Mutations of a minibinder against a Bifidobacterium DUF3310 protein

The target is a DUF3310 domain-containing protein from Bifidobacterium.

Target sequence: MSDNVNHPKHYENGPFECVELTRLLSFDWGNVVKYCYRWQSKNGVEDLRKAFWYAKDATMRGMQFYCDLDCDGPHARPLLEHLAEIDWAGLSDVWKALAFGPRQKVLTVLVRKIAELENEKDGE

Starting binder sequence: DDIDEDDDSEEGQFRALLLTVKALLDGDRRRARRYFRAFQRRAAPGFIEAQLDEALRAVVREVRGEDQ

In silico complex, binder last:
Amino acid sequence: MSDNVNHPKHYENGPFECVELTRLLSFDWGNVVKYCYRWQSKNGVEDLRKAFWYAKDATMRGMQFYCDLDCDGPHARPLLEHLAEIDWAGLSDVWKALAFGPRQKVLTVLVRKIAELENEKDGE
Amino acid sequence: DDIDEDDDSEEGQFRALLLTVKALLDGDRRRARRYFRAFQRRAAPGFIEAQLDEALRAVVREVRGEDQ
């Protein structure tokens, strides 16, 4: 019986440490991931708004997606695909847009998610 | 009264866009059009068209009645 061995205590922080993914991305796209990854355990919808601001900045400035300083940047894609598969933080459509592009699609996905969350609250 | 007329910040721009999408989800095209125009007044020229994907453009067309 080995089920008692394990567990690295991820403690509801997700399937891997967020930094394992964000370190593979450029500054703005890394911040999009950071706020999306943690929004439910941090500042809620306010963090999704911050993610929107970073995604807007990245798309307006034409920032590359992967970090130049790490040749392993493309390894971010399987991590993003996994987040999409498990619907991490309820943001499967965000993770799909980040994994497969076009990345500016994140802008509309985030605004729609925020609107749905607020409409649910307003509707009861 | 849903929009702060004095708020030209990034937050004010975001709120106008957010109210547009909320109105569209509710099927209230008149309010969606009103909020979208408020967003356009606050956004840099061309931002929406340059940075939006096709899904939001479909929503914008519906607000304007272009695909009806």

All structures and outcomes here are computed rather than measured, and real binding may differ.

The first variant, V21->S, changes a valine in the binder's first helix that rests against target V111, R112 and A115. It is expected to be a weaker binder than the start, which remains the parent sequence. No reliable bound arrangement is predicted, probably because a small polar serine covers this largely nonpolar patch poorly.

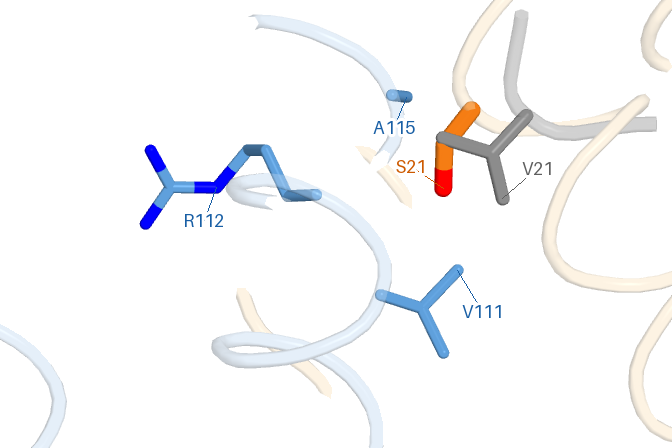
V21->S beside target V111, R112 and A115, with the old side chain gray, the new one orange and target residues blue. Only one of the repeated predictions is pictured each time, with dashes for its possible hydrogen bonds; the text counts only contacts that most of the models share.

D26->R replaces an aspartate, farther along that helix, that hydrogen-bonds to target N119. The mutation is computed to be favorable and enters the parent sequence. Arginine keeps the hydrogen bond and also lies against N119, and its positive charge may suit the nearby target acids E118 and D122.

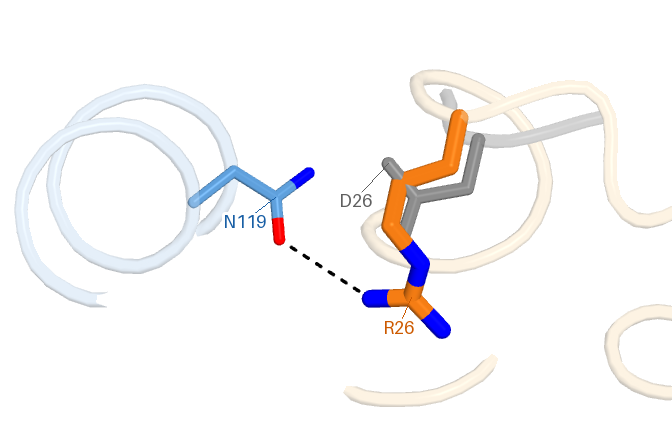
D26->R with target N119.

Q13->A/K22->R/L25->D alters a glutamine hydrogen-bonded to target K56, a lysine salt-bridged to target E118 and D122, and a leucine touching target A115 and E116. The variant underperforms badly in silico and is dropped. Its placement on the target is uncertain, and the loss cannot be assigned to any one mutation from this result.

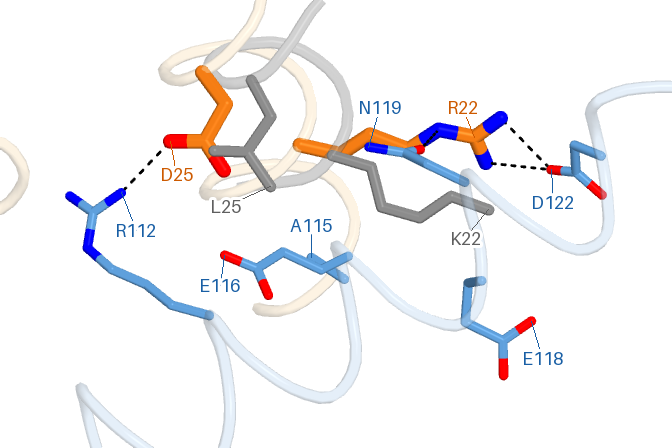
K22->R/L25->D among target R112, A115, E116, E118, N119 and D122.

In E10->M, the outgoing glutamate sits early in the first helix, against target W53. This change is predicted to be harmful and is not kept. Methionine reaches target W53 and K56, but binder F47 loses target M60, and binder R15 approaches the like-charged target R49. These shifts may outweigh the local gain.

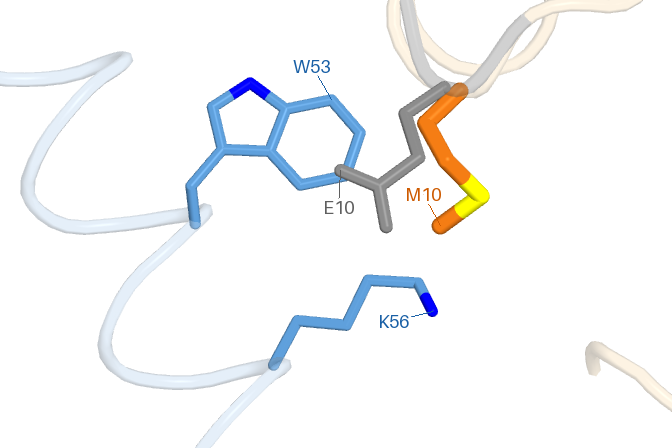
E10->M with target W53 and K56.

E10->Y puts an aromatic ring in place of the same glutamate beside target W53. It is computed to be neutral, so the parent sequence stands. Tyrosine contacts target W53 and K56 and hydrogen-bonds to the W53 backbone, a gain perhaps offset as binder L18 parts from target V111.

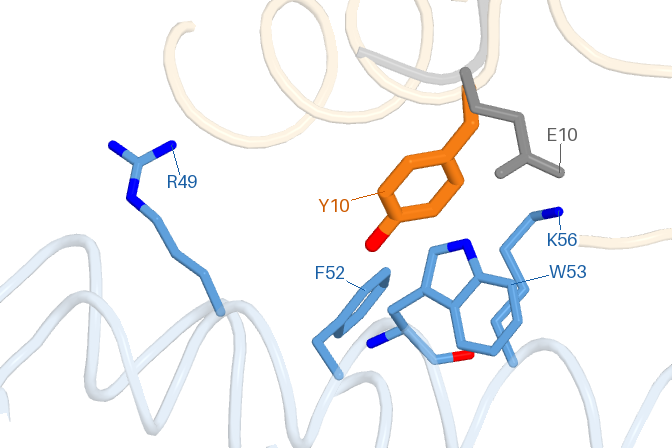
E10->Y near target R49, F52, W53 and K56.

R15->Y replaces a first-helix arginine that only grazes target E118. The variant is expected to be a weaker binder and is set aside. Tyrosine finds no lasting partner, and the salt bridge from binder E11 to target R49 gives way to one from binder E10 to target K56. The contacts do not clearly explain the loss.

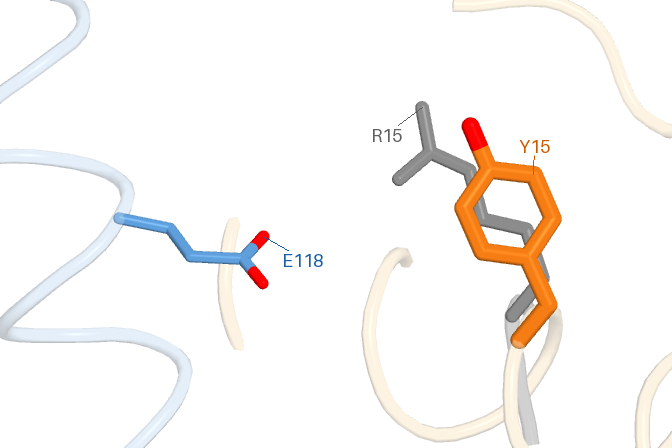
R15->Y with target E118.

L18->I reshapes a mid-helix leucine nestled against target V111, I114 and A115. The mutation is predicted to be harmless but is not adopted. Isoleucine retains V111 and I114, while salt bridges form from binder E10 and R15 to target K56 and E118, respectively. Either aliphatic side chain seems adequate here.

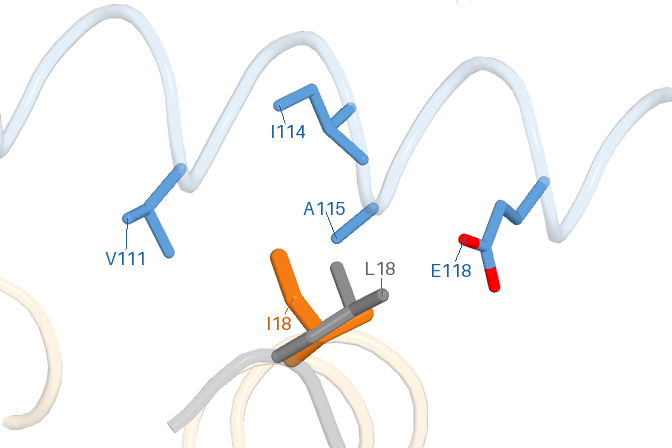
L18->I against target V111, I114, A115 and E118.

K22->R alone changes the lysine that stretches along target A115, E118 and N119 and pairs with E118 and D122. It is computed to be strongly unfavorable, and lysine stays. Arginine only brushes these residues, while binder R26 stops lying against N119 and pairs with D122. In this parent sequence, the broader guanidinium group apparently fits poorly despite its unchanged charge.

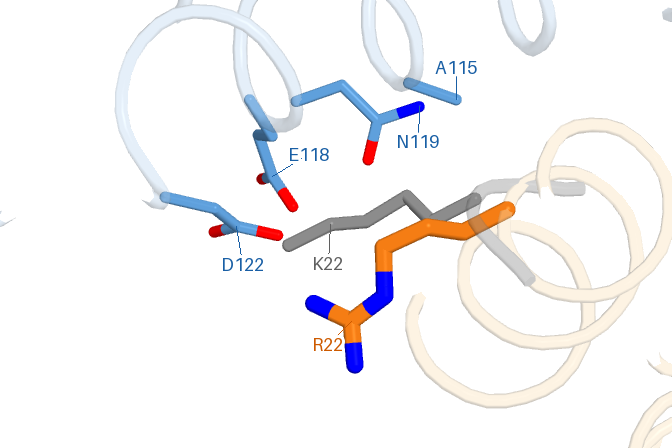
K22->R with target A115, E118, N119 and D122.

A55->Q lengthens a fourth-helix alanine that scarcely reaches target R112. The variant matches the parent sequence in silico and is not retained. Glutamine makes no persistent target contact, which probably explains the lack of effect.

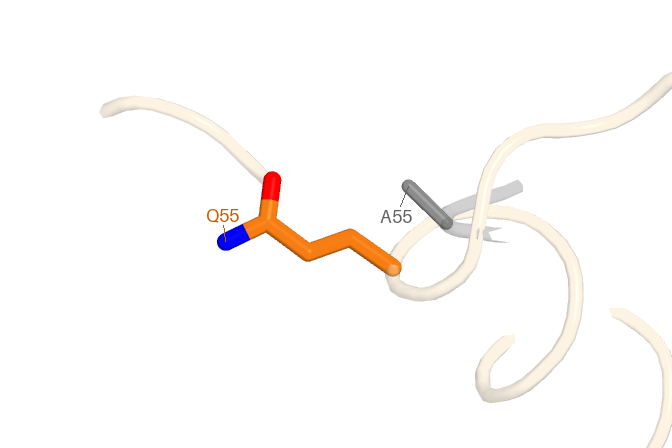
A55->Q, with the old binder overlaid on the new pose.

R26->L removes the arginine that touches and hydrogen-bonds to target N119. Predicted binding is about the same, and arginine remains. Leucine still leans on N119, suggesting that covering this residue, or simply lacking aspartate's charge, matters more than the hydrogen bond.

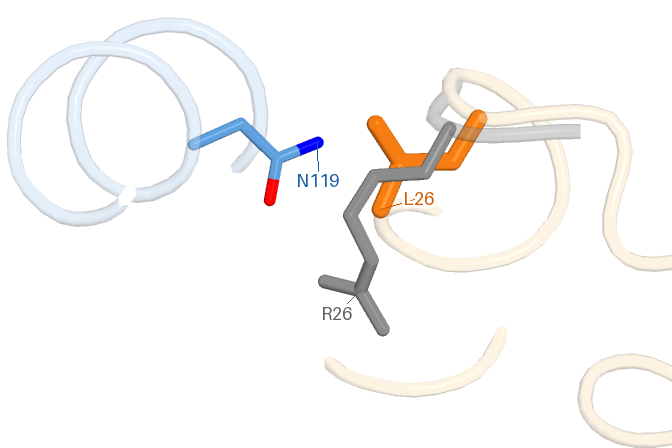
R26->L with target N119.

E11->A/K22->R/L52->F changes a glutamate paired with target R49, the lysine paired with target E118 and D122, and a loop leucine touching target T108. The combination is predicted to be very harmful and is discarded. No dependable complex emerges. K22->R, damaging alone in this parent sequence, could account for that, though the other mutations may contribute.

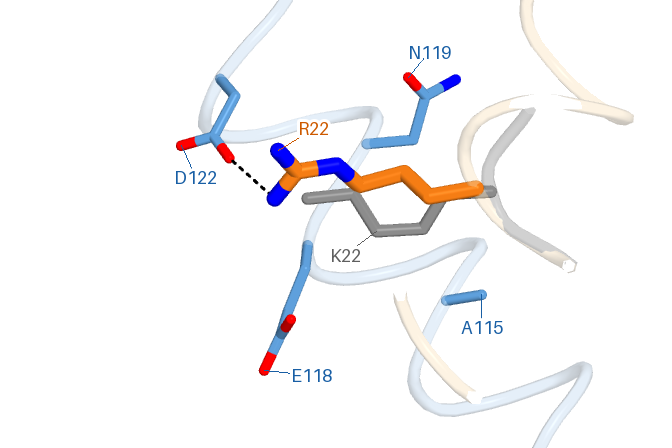
K22->R from this combination, with target A115, E118, N119 and D122.

F14->D puts an acid in place of a first-helix ring that contacts target R49, F52 and W53. The change is computed to be neutral and is not carried forward. Aspartate still touches F52 and, along with binder E10, forms a salt bridge to target K56. This may compensate for the missing ring and for lost contacts between binder E11 and target R49 and between binder V21 and target R112.

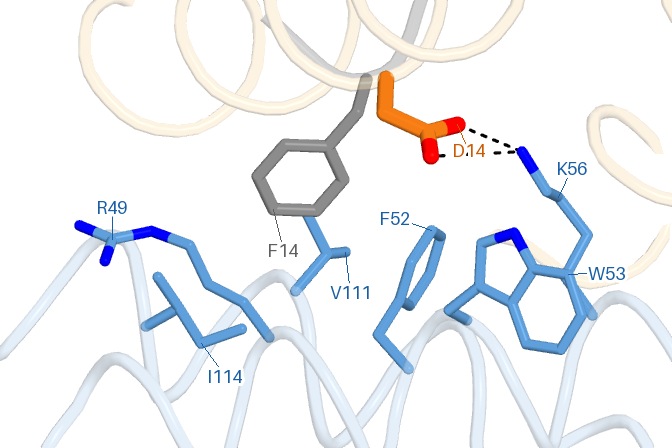
F14->D among target R49, F52, W53, K56, V111 and I114.

Q51->V exchanges a third-helix glutamine that lies against target Q104. The variant outperforms the parent sequence in silico and takes its place. Valine meets target L107 instead, and binder F47 gains contact with target F52. A compact nonpolar side chain probably seats this helix better on the hydrophobic surface.

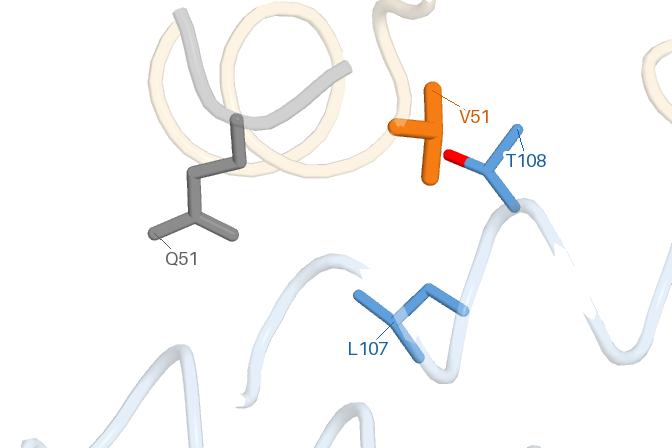
Q51->V near target L107 and T108, with the old binder overlaid on the new pose.

L25->D introduces a charge where leucine touches target A115 and E116. It is predicted to be harmless, and the parent sequence is unchanged. Aspartate forms a salt bridge with target R112, which plausibly repays the lost packing.

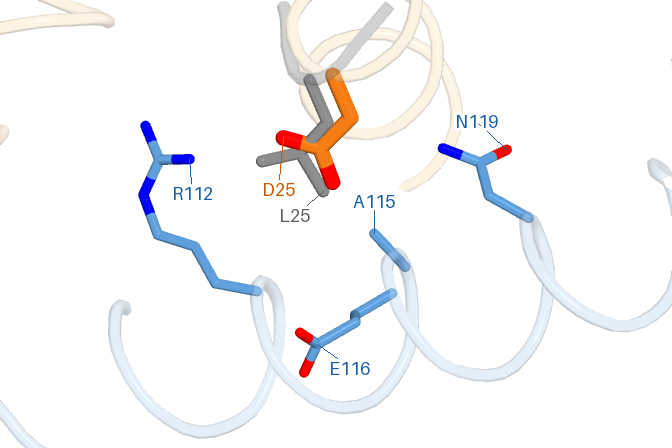
L25->D with target R112, A115, E116 and N119.

E10->Y/F47->Y/A55->Q spans three binder helices. The glutamate here touches target W53 and pairs with K56, the phenylalanine contacts target F52, K56 and M60, and the alanine grazes target R112. Together the mutations are predicted to be helpful, and all join the parent sequence. Binder Y10 covers W53 and K56, Y47 keeps the phenylalanine's partners, and Q55 hydrogen-bonds to R112. E10->Y and A55->Q are each neutral in an earlier parent sequence, but F47->Y is not isolated, so the credit belongs to the set.

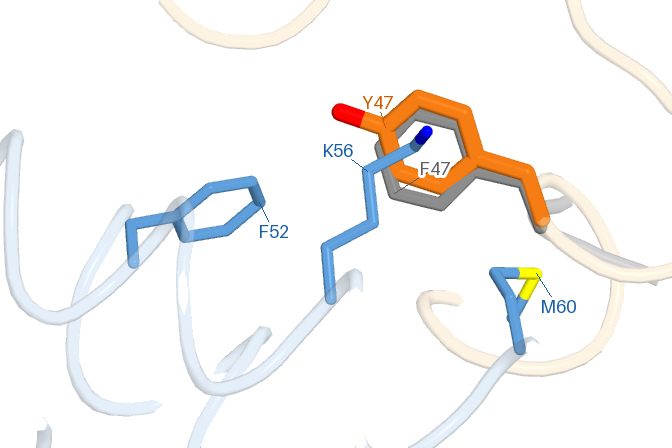
F47->Y against target F52, K56 and M60.

Y10->S/K22->R/L25->D replaces the ring on target W53 and K56, the lysine bridging target E118 and D122, and the leucine on target A115 and E116. A weaker binder is expected, and the variant is dropped. Serine hydrogen-bonds to K56 but leaves W53, arginine preserves both salt bridges, and aspartate makes only glancing contacts. Lost packing at binder positions 10 and 25 is a possible cause.

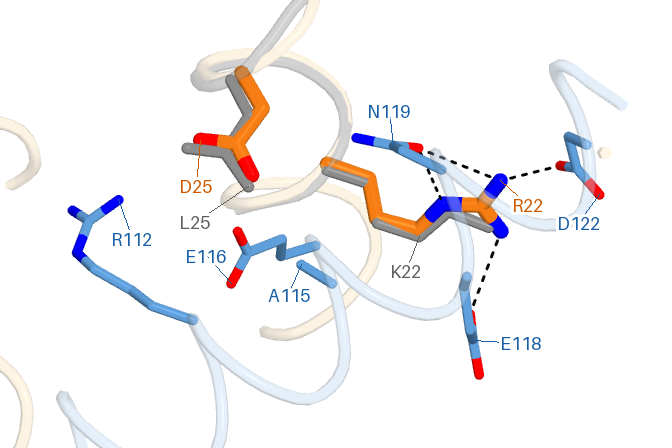
K22->R/L25->D beside target R112, A115, E116, E118, N119 and D122.

F14->D returns in the current parent sequence, where the ring contacts target R49, F52 and V111. It is computed to be unfavorable, so phenylalanine stays. Aspartate again touches F52 and pairs with target K56, but binder L17 loses its hold on F52. The trade may be poorer here because no glutamate remains at binder position 10 to add a compensating salt bridge.

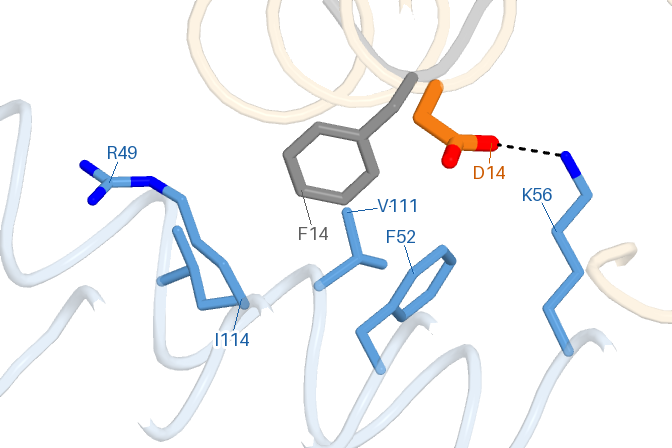
F14->D among target R49, F52, K56, V111 and I114.

K22->R is also repeated alone, with the lysine still lying along target A115, E118 and N119 and paired with E118 and D122. This time it is predicted to be harmless, though it is not adopted. Arginine loses the packing but holds both salt bridges, and binder R26 also pairs with D122. Keeping those bridges may be what distinguishes this result from the earlier large loss.

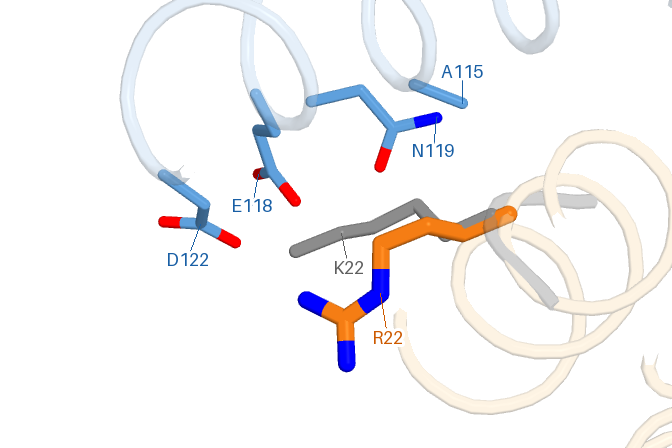
K22->R beside target A115, E118, N119 and D122.

Y10->P/K22->R/L25->D changes the tyrosine covering target W53 and K56, together with the lysine and leucine that flank target A115. The variant underperforms in silico and is not kept. Proline touches only W53, arginine keeps its bridges to target E118 and D122, and aspartate pairs with target R112. Losing the ring, or placing proline in a helix, may be responsible, but that mutation is not isolated.

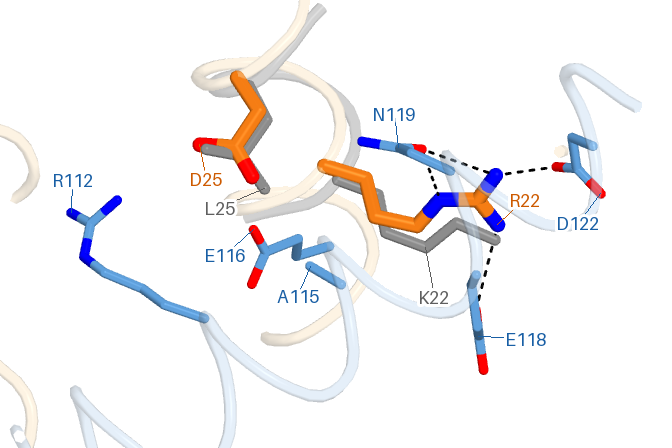
K22->R/L25->D with target R112, A115, E116, E118, N119 and D122.

The best design overall carries E10->Y/D26->R/F47->Y/Q51->V/A55->Q. It is expected to be a much stronger binder than the start, and its interface is predicted with confidence.

Final binder sequence: DDIDEDDDSYEGQFRALLLTVKALLRGDRRRARRYFRAFQRRAAPGYIEAVLDEQLRAVVREVRGEDQ

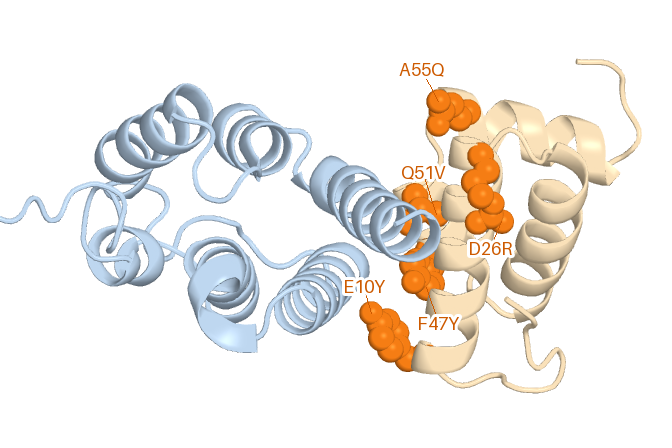
The final complex, with the target pale blue, the binder pale orange and side chains that differ from the start as orange spheres.

The predictions favor a binder whose first helix lays a nonpolar strip, formed by F14, L17, L18 and V21, across target F52, V111, I114 and A115. Isoleucine also serves at binder position 18. Beside this strip they favor a small hydrophobic residue at position 51 against target L107 and, as a set, tyrosines at 10 and 47 around target K56 with glutamine at 55 reaching target R112.

Toward target E118 and D122, lysine is the dependable choice at binder position 22, since arginine is tolerated in one parent sequence and very costly in another. Position 26 fares better with arginine or leucine than with aspartate, while position 25 accepts leucine or, as a single change, aspartate. The predictions argue against serine at 21, tyrosine at 15, methionine at 10 and, in the best design, aspartate at 14. They also disfavor serine or proline at 10 when combined with K22->R/L25->D.